# Tuning a nanobody against a Streptomyces phosphatase

The target is a phosphatase from Streptomyces, possibly just one domain of it: MTHLPATPRGRRPHRPGPAEGLRAHSAALRSHAERLRSVAADLERRGPDTDPLRVEVSALADRCAVAAGGLTLAAVQLDGRRRPRRGSDDRT

The starting binder is this nanobody: QVQLQESGGGLVQAGGSLRLSCVASGRTSGLLPMVWFRQAPGKERKFVAAITLSTTIYAESVKGRFTISRDNAKNTVHLQMNSLKPEDTAVYYCHSRDWVTGIHYWGKGTQVTVSS

Backbone model:
């Protein structure tokens, strides 16, 4: 007579940690910077009367790229402070 | 706060050269686009050249004659003006915009006069 094993533990809902969240925002800002640079290239092809607007769009792309870099650094720093400790959750 | 100061204007004969400088002071201006405008008497201020972190942009009327460059160590932007023409005569202004505050910064201008 055998008793069947207990229900396996289900997976927990996926929830990004704080560092993963920062990396996601960084990736989004890099994508936005890339799109803005594409817009600037399109404006260049439209002729010289777009020169002031190209400056504004290029500056926005630069700001997004710098901000993305900052979030990546913050994520790295956060990982260094919040790595899980090895504890009593070992199974032997 | 960013403060901008132009220098290097003067009187020069057609075909000559001048080098303008714009010194930025205050908090970090290295991310700000630096733009040169010029204004001839009785006319609207017009775009001349700009430098960002990633690119330079020139008005068609100055391409091949003017070169913009940046010295980040001195927070200075230069406009090298070669093959000057009388139609380049204007007050030249240095400009930037702080994207965080939306504030526009203008220098007081430097006069460039090109005689025939």
């Amino acid at each position: 007579m055998t008793h069947l094993p207990a229900t396996p533990r289900g997976r927990r809902p996926h929830r990004p940690g704080p560092a993963e969240g920062l990396r996601a925002h960084s990736a989004a800002l890099r994508s936005h910077a890339e799109r803005l640079r594409s817009v600037a290239a399109d404006l260049e092809r439209r002729g010289p009367d777009t020169d002031p607007l190209r400056v504004e769009v290029s500056a926005l792309a630069d700001r997004c790229a710098v901000a993305a870099g900052g979030l990546t650094l913050a994520a790295v720093q956060l990982d260094g402070r919040r790595r899980p400790r090895r504890g009593s959750d070992d199974r032997t | 706060q960013v403060q901008l100061q132009e220098s290097g204007g003067g009187l020069v004969q057609a075909g000559g050269s001048l080098r303008l400088s714009c010194v930025a002071s205050g908090r970090t201006s290295g991310l700000l686009p630096m733009v040169w405008f010029r204004q001839a008497p009785g006319k609207e201020r017009k775009f001349v050249a700009a430098i960002t972190l990633s690119t330079t942009i020139y008005a068609e009327s100055v391409k091949g004659r003017f070169t913009i460059s940046r010295d980040n160590a001195k927070n200075t932007v230069h406009l090298q003006m070669n093959s000057l023409k009388p139609e380049d005569t204007a007050v030249y202004y240095c400009h930037s915009r702080d994207w965080v505050t939306g504030i526009h910064y203008w220098g007081k201008g430097t006069q460039v006069t090109v005689s025939s």

All structures and binding outcomes here are computed predictions, and none has been measured.

## CDR1 and CDR2 along the target helix

The first variant swaps Pro33 to Met in the binder's CDR1 loop and Ile57 to Val in CDR2 (numbering runs sequentially along each chain). Pro33 rests on the target's Ala59, while Ile57 lies against its Asp51, Arg54 and Val55. Predicted binding is weaker, so the starting design remains the incumbent, the best design so far and the base for the next variant. No reliable bound arrangement emerges, and either swap could be responsible.

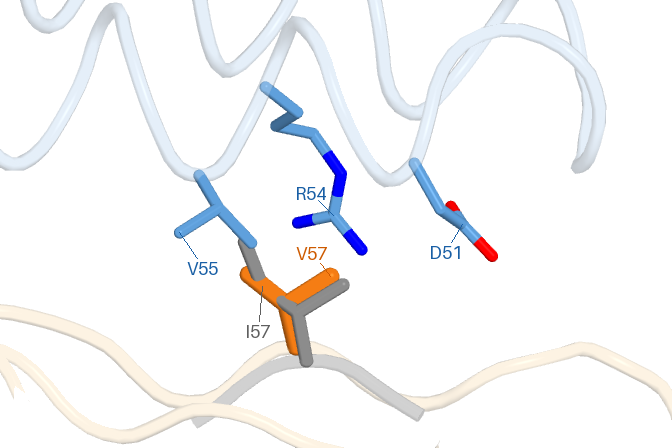
Ile57 to Val, with the old side chain in gray, the new one in orange, and the target's Asp51, Arg54 and Val55 in blue. Only one of the repeated predictions is pictured each time, with dashes for its possible hydrogen bonds; a bond that most other predictions lack is treated as absent in the text.

Next, Pro33 to Ser is paired with Ser54 to Gly. Besides the proline's contact with target Ala59, this involves Ser54's hydrogen bonds to target Ser58 and Asp62. The variant scores below the incumbent, and its placement is uncertain. Glycine removes a hydroxyl and may loosen the loop, but losing proline could add flexibility too.

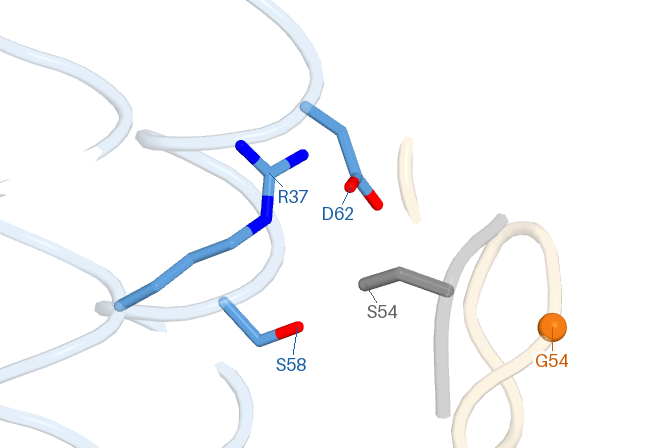
Ser54 to Gly, overlaid on the incumbent's pose, near target Arg37, Ser58 and Asp62.

Ser54 to Leu, on its own, trades the same hydrogen-bonding hydroxyl for a hydrophobic side chain. The modelled interaction gets stronger, and this variant becomes the incumbent. Leu54 lies against target Asp62 and Val66 and makes a backbone hydrogen bond to Asp62. Elsewhere in the binder, Thr55 gains hydrogen bonds to that aspartate and Thr52 reaches target Ala59, while Leu53 loses its backbone bond to the aspartate and Pro33 eases off the alanine. The benefit may come from both fuller packing and a resettled loop.

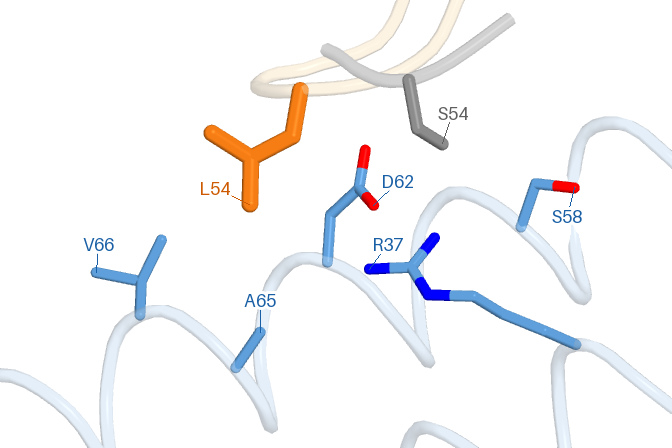
Ser54 to Leu among target Arg37, Ser58, Asp62, Ala65 and Val66.

Leu53 to Val comes with Arg97 to Asn in CDR3. Leu53 only grazes target Asp62, Arg63 and Val66, whereas Arg97 forms a salt bridge with target Glu56. The pair underperforms in silico and yields no dependable pose. Neutral asparagine cannot keep the salt bridge, which is a plausible cause, although the valine may contribute.

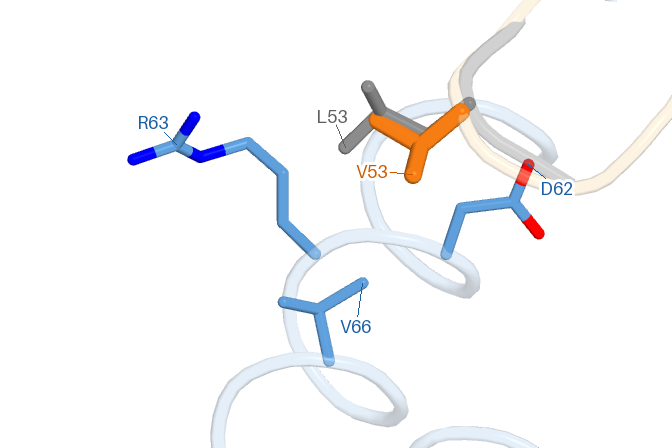
Leu53 to Val beside target Asp62, Arg63 and Val66.

Another variant combines Pro33 to Phe with Tyr58 to Phe. Pro33 now just brushes target Val55 and Ala59, and Tyr58 is similarly light on target Arg54. Predicted binding is stronger, and both swaps join Leu54 in the incumbent.

Phe33 spreads over target Val55, Glu56 and Ala59, while Phe58 has no lasting contact. The binder's Leu32 gains target Arg63, its Thr52 gains target Ser58, and its Glu60 moves away from the like charge of target Glu44. A broad ring covering more of the helix is an appealing explanation, but the two swaps cannot be credited separately.

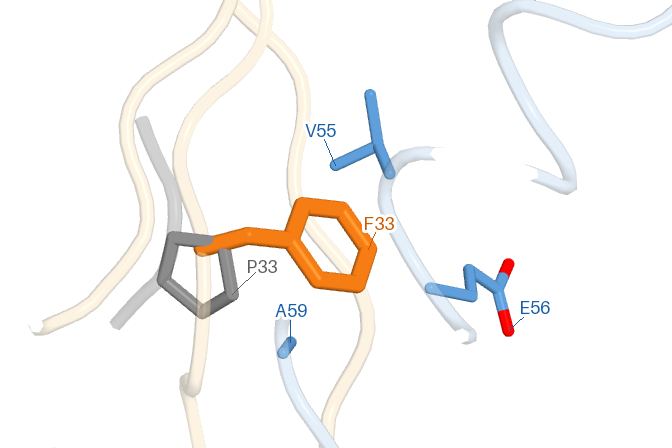
Pro33 to Phe beside target Val55, Glu56 and Ala59.

## CDR2 around the target's Asp62

Met34 to Ile is tried alongside Thr52 to Tyr. Met34 has no consistent contact, but Thr52 sits against target Ser58 and Ala59 and hydrogen bonds to Asp62. The variant scores far below the incumbent, with no trustworthy pose. Tyrosine may be too bulky for this spot as the loop is currently shaped, though this pairing cannot isolate its effect.

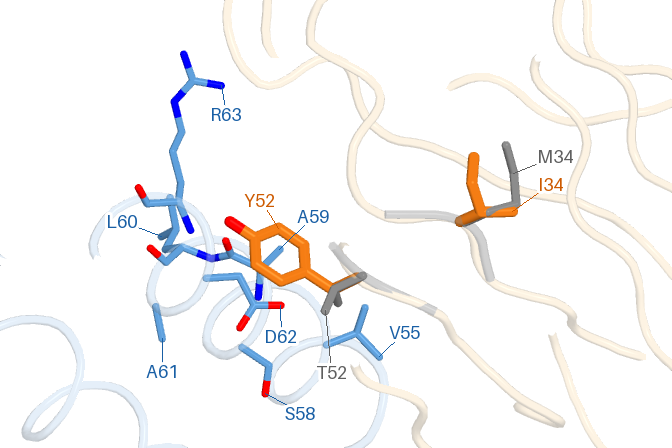
Thr52 to Tyr and Met34 to Ile, overlaid on the incumbent's pose, with target Val55 and Ser58 through Arg63.

The following variant takes Thr52 to Ile and Leu53 to Lys. In the incumbent, both residues hydrogen bond to target Asp62, Leu53 through its backbone once again, and Leu53 also leans on target Val66. The modelled interaction gets much weaker. Ile52 touches target Val55, Ser58, Ala59 and Asp62, and Lys53 still reaches Val66, but neither bonds to the aspartate. The binder's Glu60 also returns close to target Glu44. Added packing apparently does not make up for these polar changes.

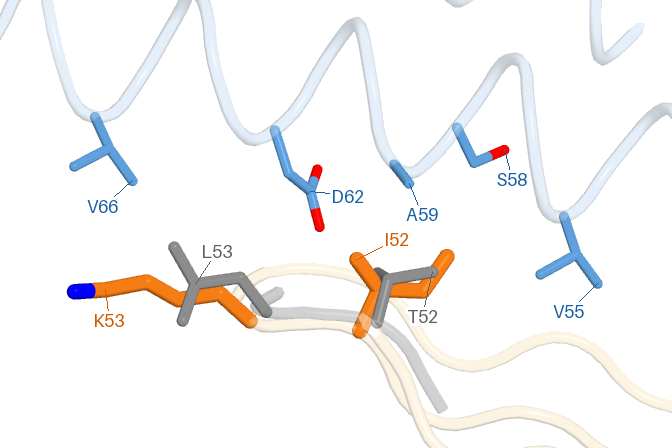
Thr52 to Ile and Leu53 to Lys along target Val55, Ser58, Ala59, Asp62 and Val66.

Thr52 to Tyr now appears alone, replacing the small residue that meets target Ser58, Ala59 and Asp62. It is predicted to be very harmful, and the binder again cannot be placed with confidence. The tyrosine is therefore enough to cause a large drop without Ile34, probably because the surrounding loop cannot accommodate its ring.

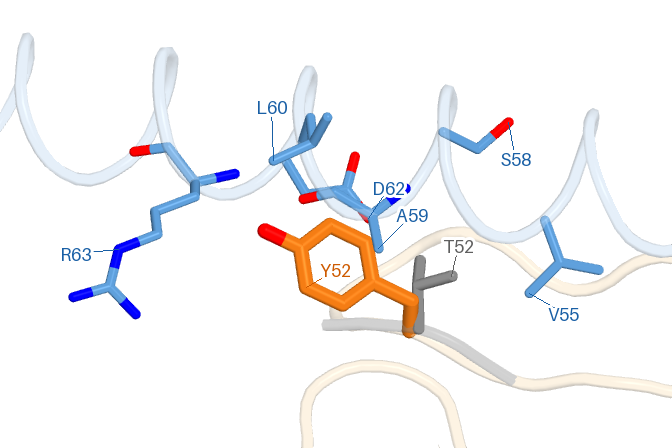
Thr52 to Tyr, overlaid on the incumbent's pose, near target Val55, Ser58, Ala59 and Asp62.

Thr55 to Leu is combined with Arg97 to Tyr. Thr55 touches target Ser58 and holds Asp62 through backbone and side-chain hydrogen bonds, while Arg97 pairs with target Glu56. Predicted binding is far weaker, and no clear pose forms. Each swap removes a partner for an acidic target residue, so either or both could explain the loss.

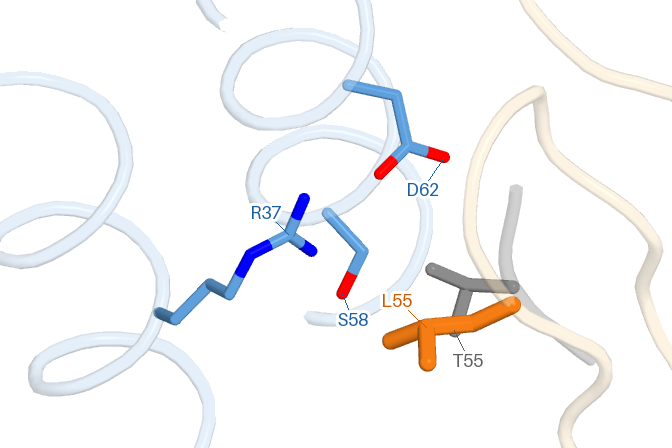
Thr55 to Leu, overlaid on the incumbent's pose, near target Arg37, Ser58 and Asp62.

Leu53 to Pro changes a residue that contacts target Val66 and bonds to Asp62 through its backbone. The variant scores about level with the incumbent and is not adopted. Proline has no backbone NH to donate and simply rests against Asp62, suggesting that this particular hydrogen bond is dispensable.

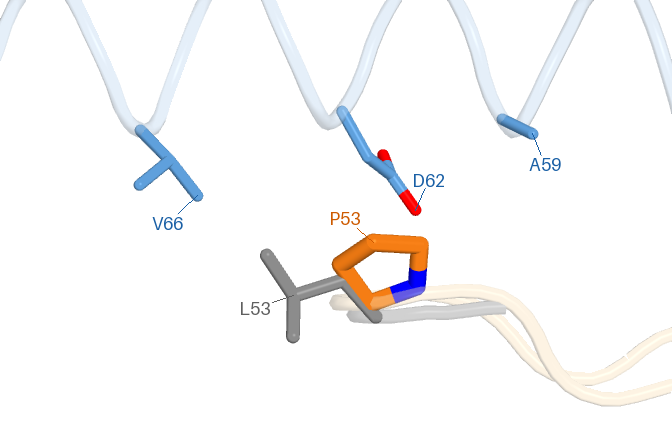
Leu53 to Pro beside target Ala59, Asp62 and Val66.

## The target's Val55 patch and the CDR2 tip

Val35 to Glu places a charge at a binder position that only skims target Val55. This variant underperforms badly in silico. The nanobody adopts a different pose, in which Glu35 forms a salt bridge with target Arg46. A carboxylate is probably unwelcome near the hydrophobic valine, and a salt bridge gained elsewhere need not compensate for leaving the original arrangement.

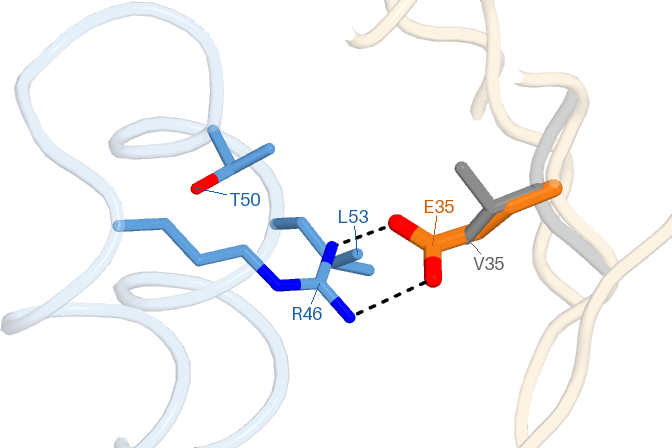
Val35 to Glu, with the old binder overlaid on the new pose, near target Arg46, Thr50 and Leu53.

At the CDR2 tip, Leu54 to Thr alters a residue that lies on target Asp62 and bonds to it through the backbone. Predicted binding is essentially unchanged, so leucine stays. Thr54 keeps both contacts and adds a side-chain hydrogen bond to the aspartate, while the binder's Thr55 loses its own. These changes may cancel, and position 54 evidently does not need a purely hydrophobic residue.

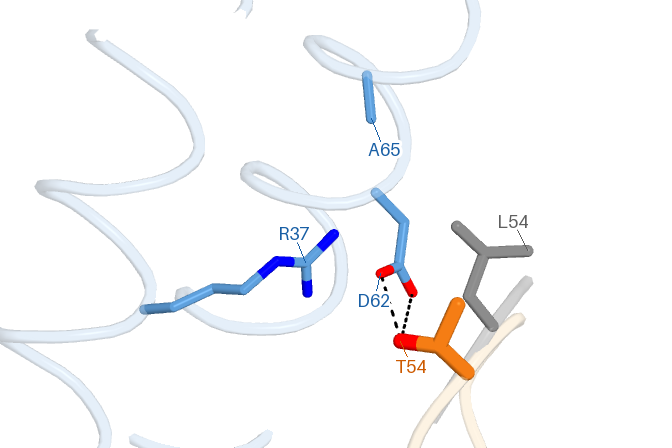
Leu54 to Thr beside target Arg37, Asp62 and Ala65.

Phe33 to Glu arrives with Ala59 to Arg, both on the binder. Phe33 covers the target's Val55, Glu56 and Ala59, while the binder's own Ala59 scarcely reaches target Asp51. The modelled interaction gets far weaker, with no settled pose. Glutamate could be repelled by target Glu56, although the bulky new arginine may also interfere.

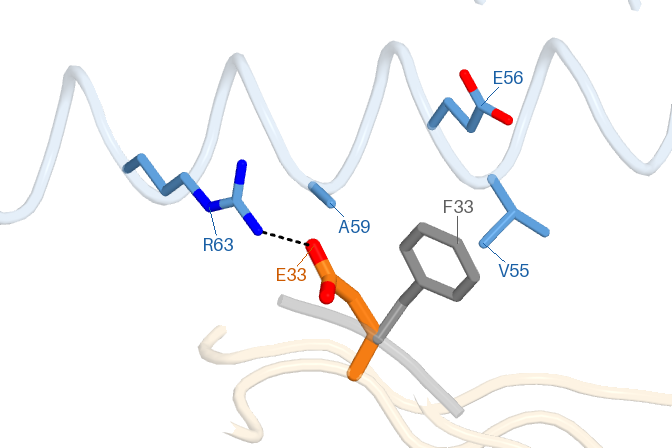
Phe33 to Glu near target Val55, Glu56, Ala59 and Arg63.

Thr55 to Ser trims a methyl group from the residue that touches target Ser58 and hydrogen bonds to Asp62. The swap is predicted to be harmless, but brings no gain and is not kept. Ser55 retains only the backbone bond to Asp62, which suggests that threonine's side-chain contacts add little.

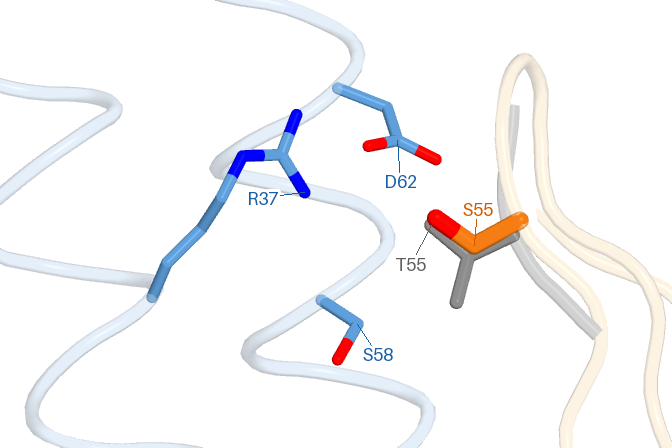
Thr55 to Ser near target Arg37, Ser58 and Asp62.

Thr52 to Tyr and Leu53 to Pro are then made together. Thr52 meets target Ser58 and Ala59, Leu53 meets target Val66, and both hydrogen bond to Asp62. The variant scores far above the incumbent and takes its place.

Tyr52 hydrogen bonds to the backbone of target Val55 and lies across Ser58, Ala59 and Asp62. Pro53 touches target Val66, Leu54 gains target Ala65 and Val66, and Ile57 gains target Ser58. Meanwhile the binder's Phe33 lets go of target Val55 and Glu56, and its Ala50 also leaves Val55.

On the same incumbent, tyrosine alone is very harmful in the predictions and proline alone is neutral, so the gain belongs to the combination. Proline restricts backbone geometry and may shape the loop so that the ring can lie along the helix.

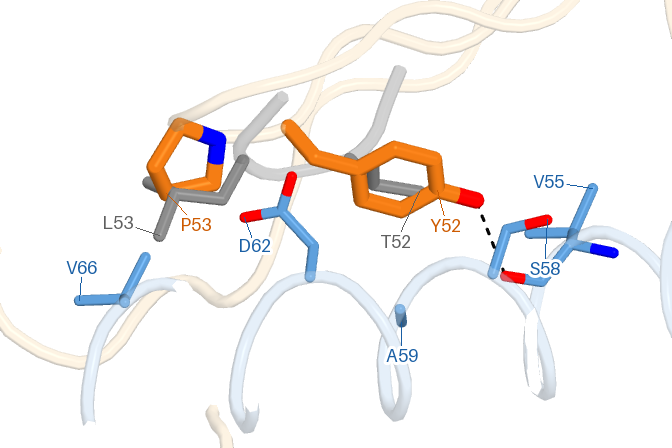
Thr52 to Tyr and Leu53 to Pro along target Val55, Ser58, Ala59, Asp62 and Val66.

## CDR3, CDR1 and the flank of CDR2

His104 to Leu changes a CDR3 residue with no persistent target contact. Predicted binding holds steady, and the incumbent stands. Leucine does not engage the target either, which likely explains the indifference.

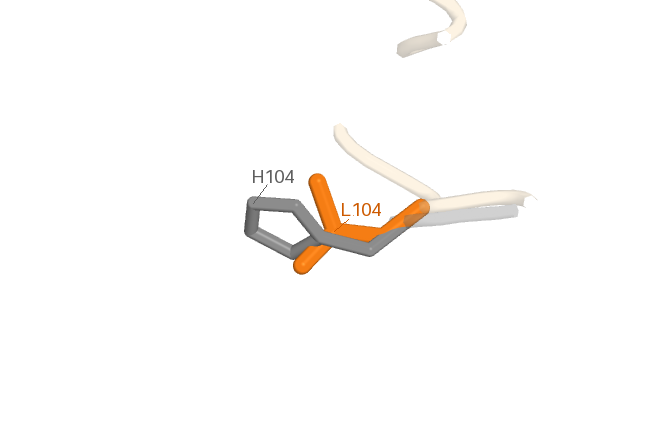
His104 to Leu, with no target residue close enough to draw.

Met34 to Ile, now by itself, replaces another binder residue without a stable contact. The variant performs about the same in silico and is set aside. Ile34 stays off the target, though Phe33 picks up target Asp62 and Arg63, Pro53 reaches target Asp62, and Ile57 loses target Arg54. These indirect shifts seem to have little net effect.

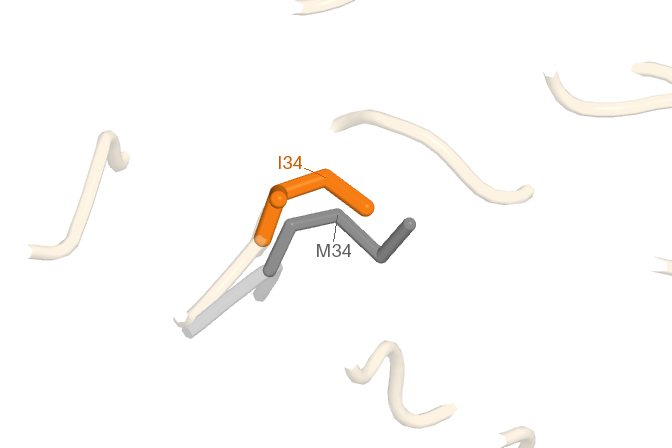
Met34 to Ile, with no target residue within drawing range.

Phe58 to Ser removes the ring from a binder residue that now makes a backbone hydrogen bond to target Arg54. The modelled interaction is about as strong as before, and phenylalanine stays. Ser58 keeps the same bond, as one would expect of a contact that does not use the side chain.

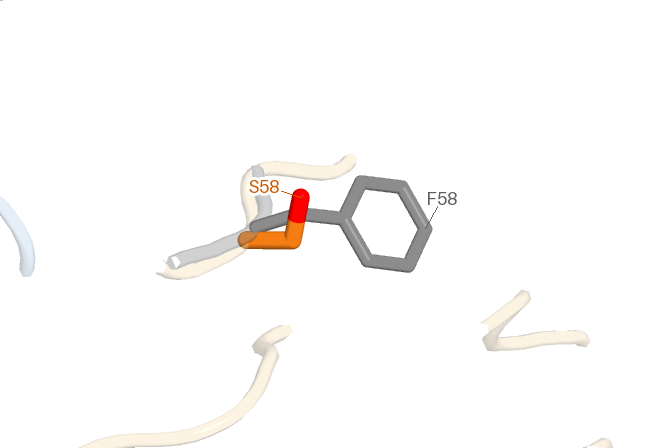
Phe58 to Ser, with no target residue near enough to show.

Phe33 to Ser takes away a ring that, in this incumbent, rests only on target Ala59. The swap is predicted to be harmless and is not carried forward. Ser33 makes no regular contact. With Tyr52 and Pro53 in place, the interface probably depends more on CDR2 and little on position 33.

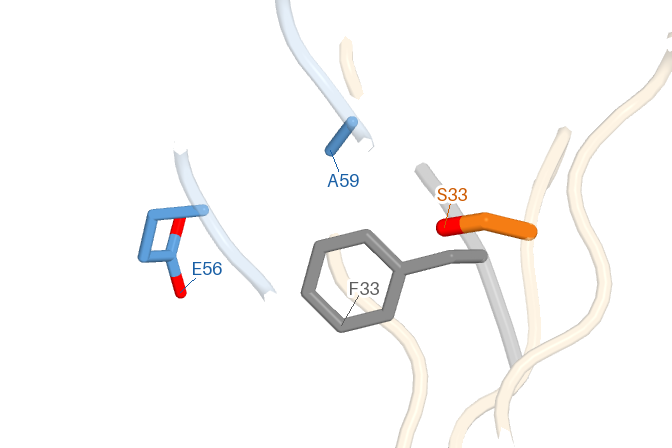
Phe33 to Ser near target Glu56 and Ala59.

## The whole interface

The best design carries Pro33 to Phe, Thr52 to Tyr, Leu53 to Pro, Ser54 to Leu and Tyr58 to Phe. It scores far above the starting nanobody, and its interface is predicted with confidence.

Its sequence is: QVQLQESGGGLVQAGGSLRLSCVASGRTSGLLFMVWFRQAPGKERKFVAAIYPLTTIFAESVKGRFTISRDNAKNTVHLQMNSLKPEDTAVYYCHSRDWVTGIHYWGKGTQVTVSS

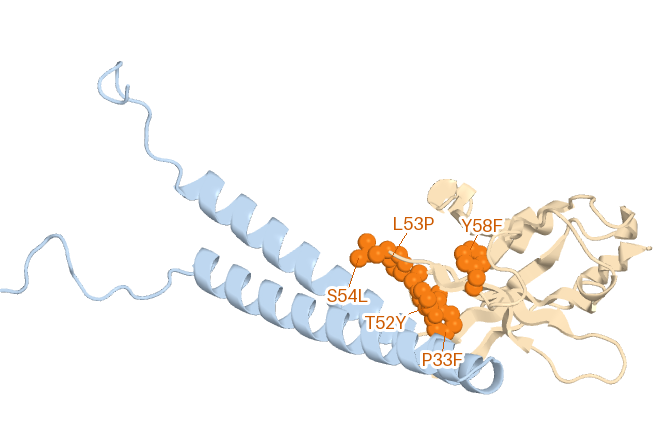
The final complex, with the target in pale blue, the binder in pale orange and the side chains that differ from the start as orange spheres.

The predictions favor a binder whose CDR2 fits closely along the target helix from Arg54 to Val66. The clearest preference is for Tyr52 together with Pro53, which lays an aromatic ring over the target's small Ser58 and Ala59. Binder positions 54 and 55 hold target Asp62 through backbone hydrogen bonds. Position 54 suits a side chain able to pack against the helix, with leucine and threonine comparable, while position 55 accepts threonine or serine. Both comparisons predate the Tyr52 and Pro53 pair.

Around this core, the binder's Phe47 and Ile57 cover target Val55, and its Trp99 lies against target Arg63. Its Arg97 and Lys63 form salt bridges with target Glu56 and Glu44, respectively. None of these is swapped alone, but both variants lacking Arg97 underperform, so keeping that charge is prudent. Binder positions 33, 34, 58 and 104 each tolerate the swap tried in the final design.

The predictions argue against tyrosine at binder position 52 without the neighboring proline, and against glutamate at 35. Less certainly, because the evidence comes from paired swaps, they also disfavor glutamate at 33, glycine at 54, leucine at 55, and Ile52 with Lys53.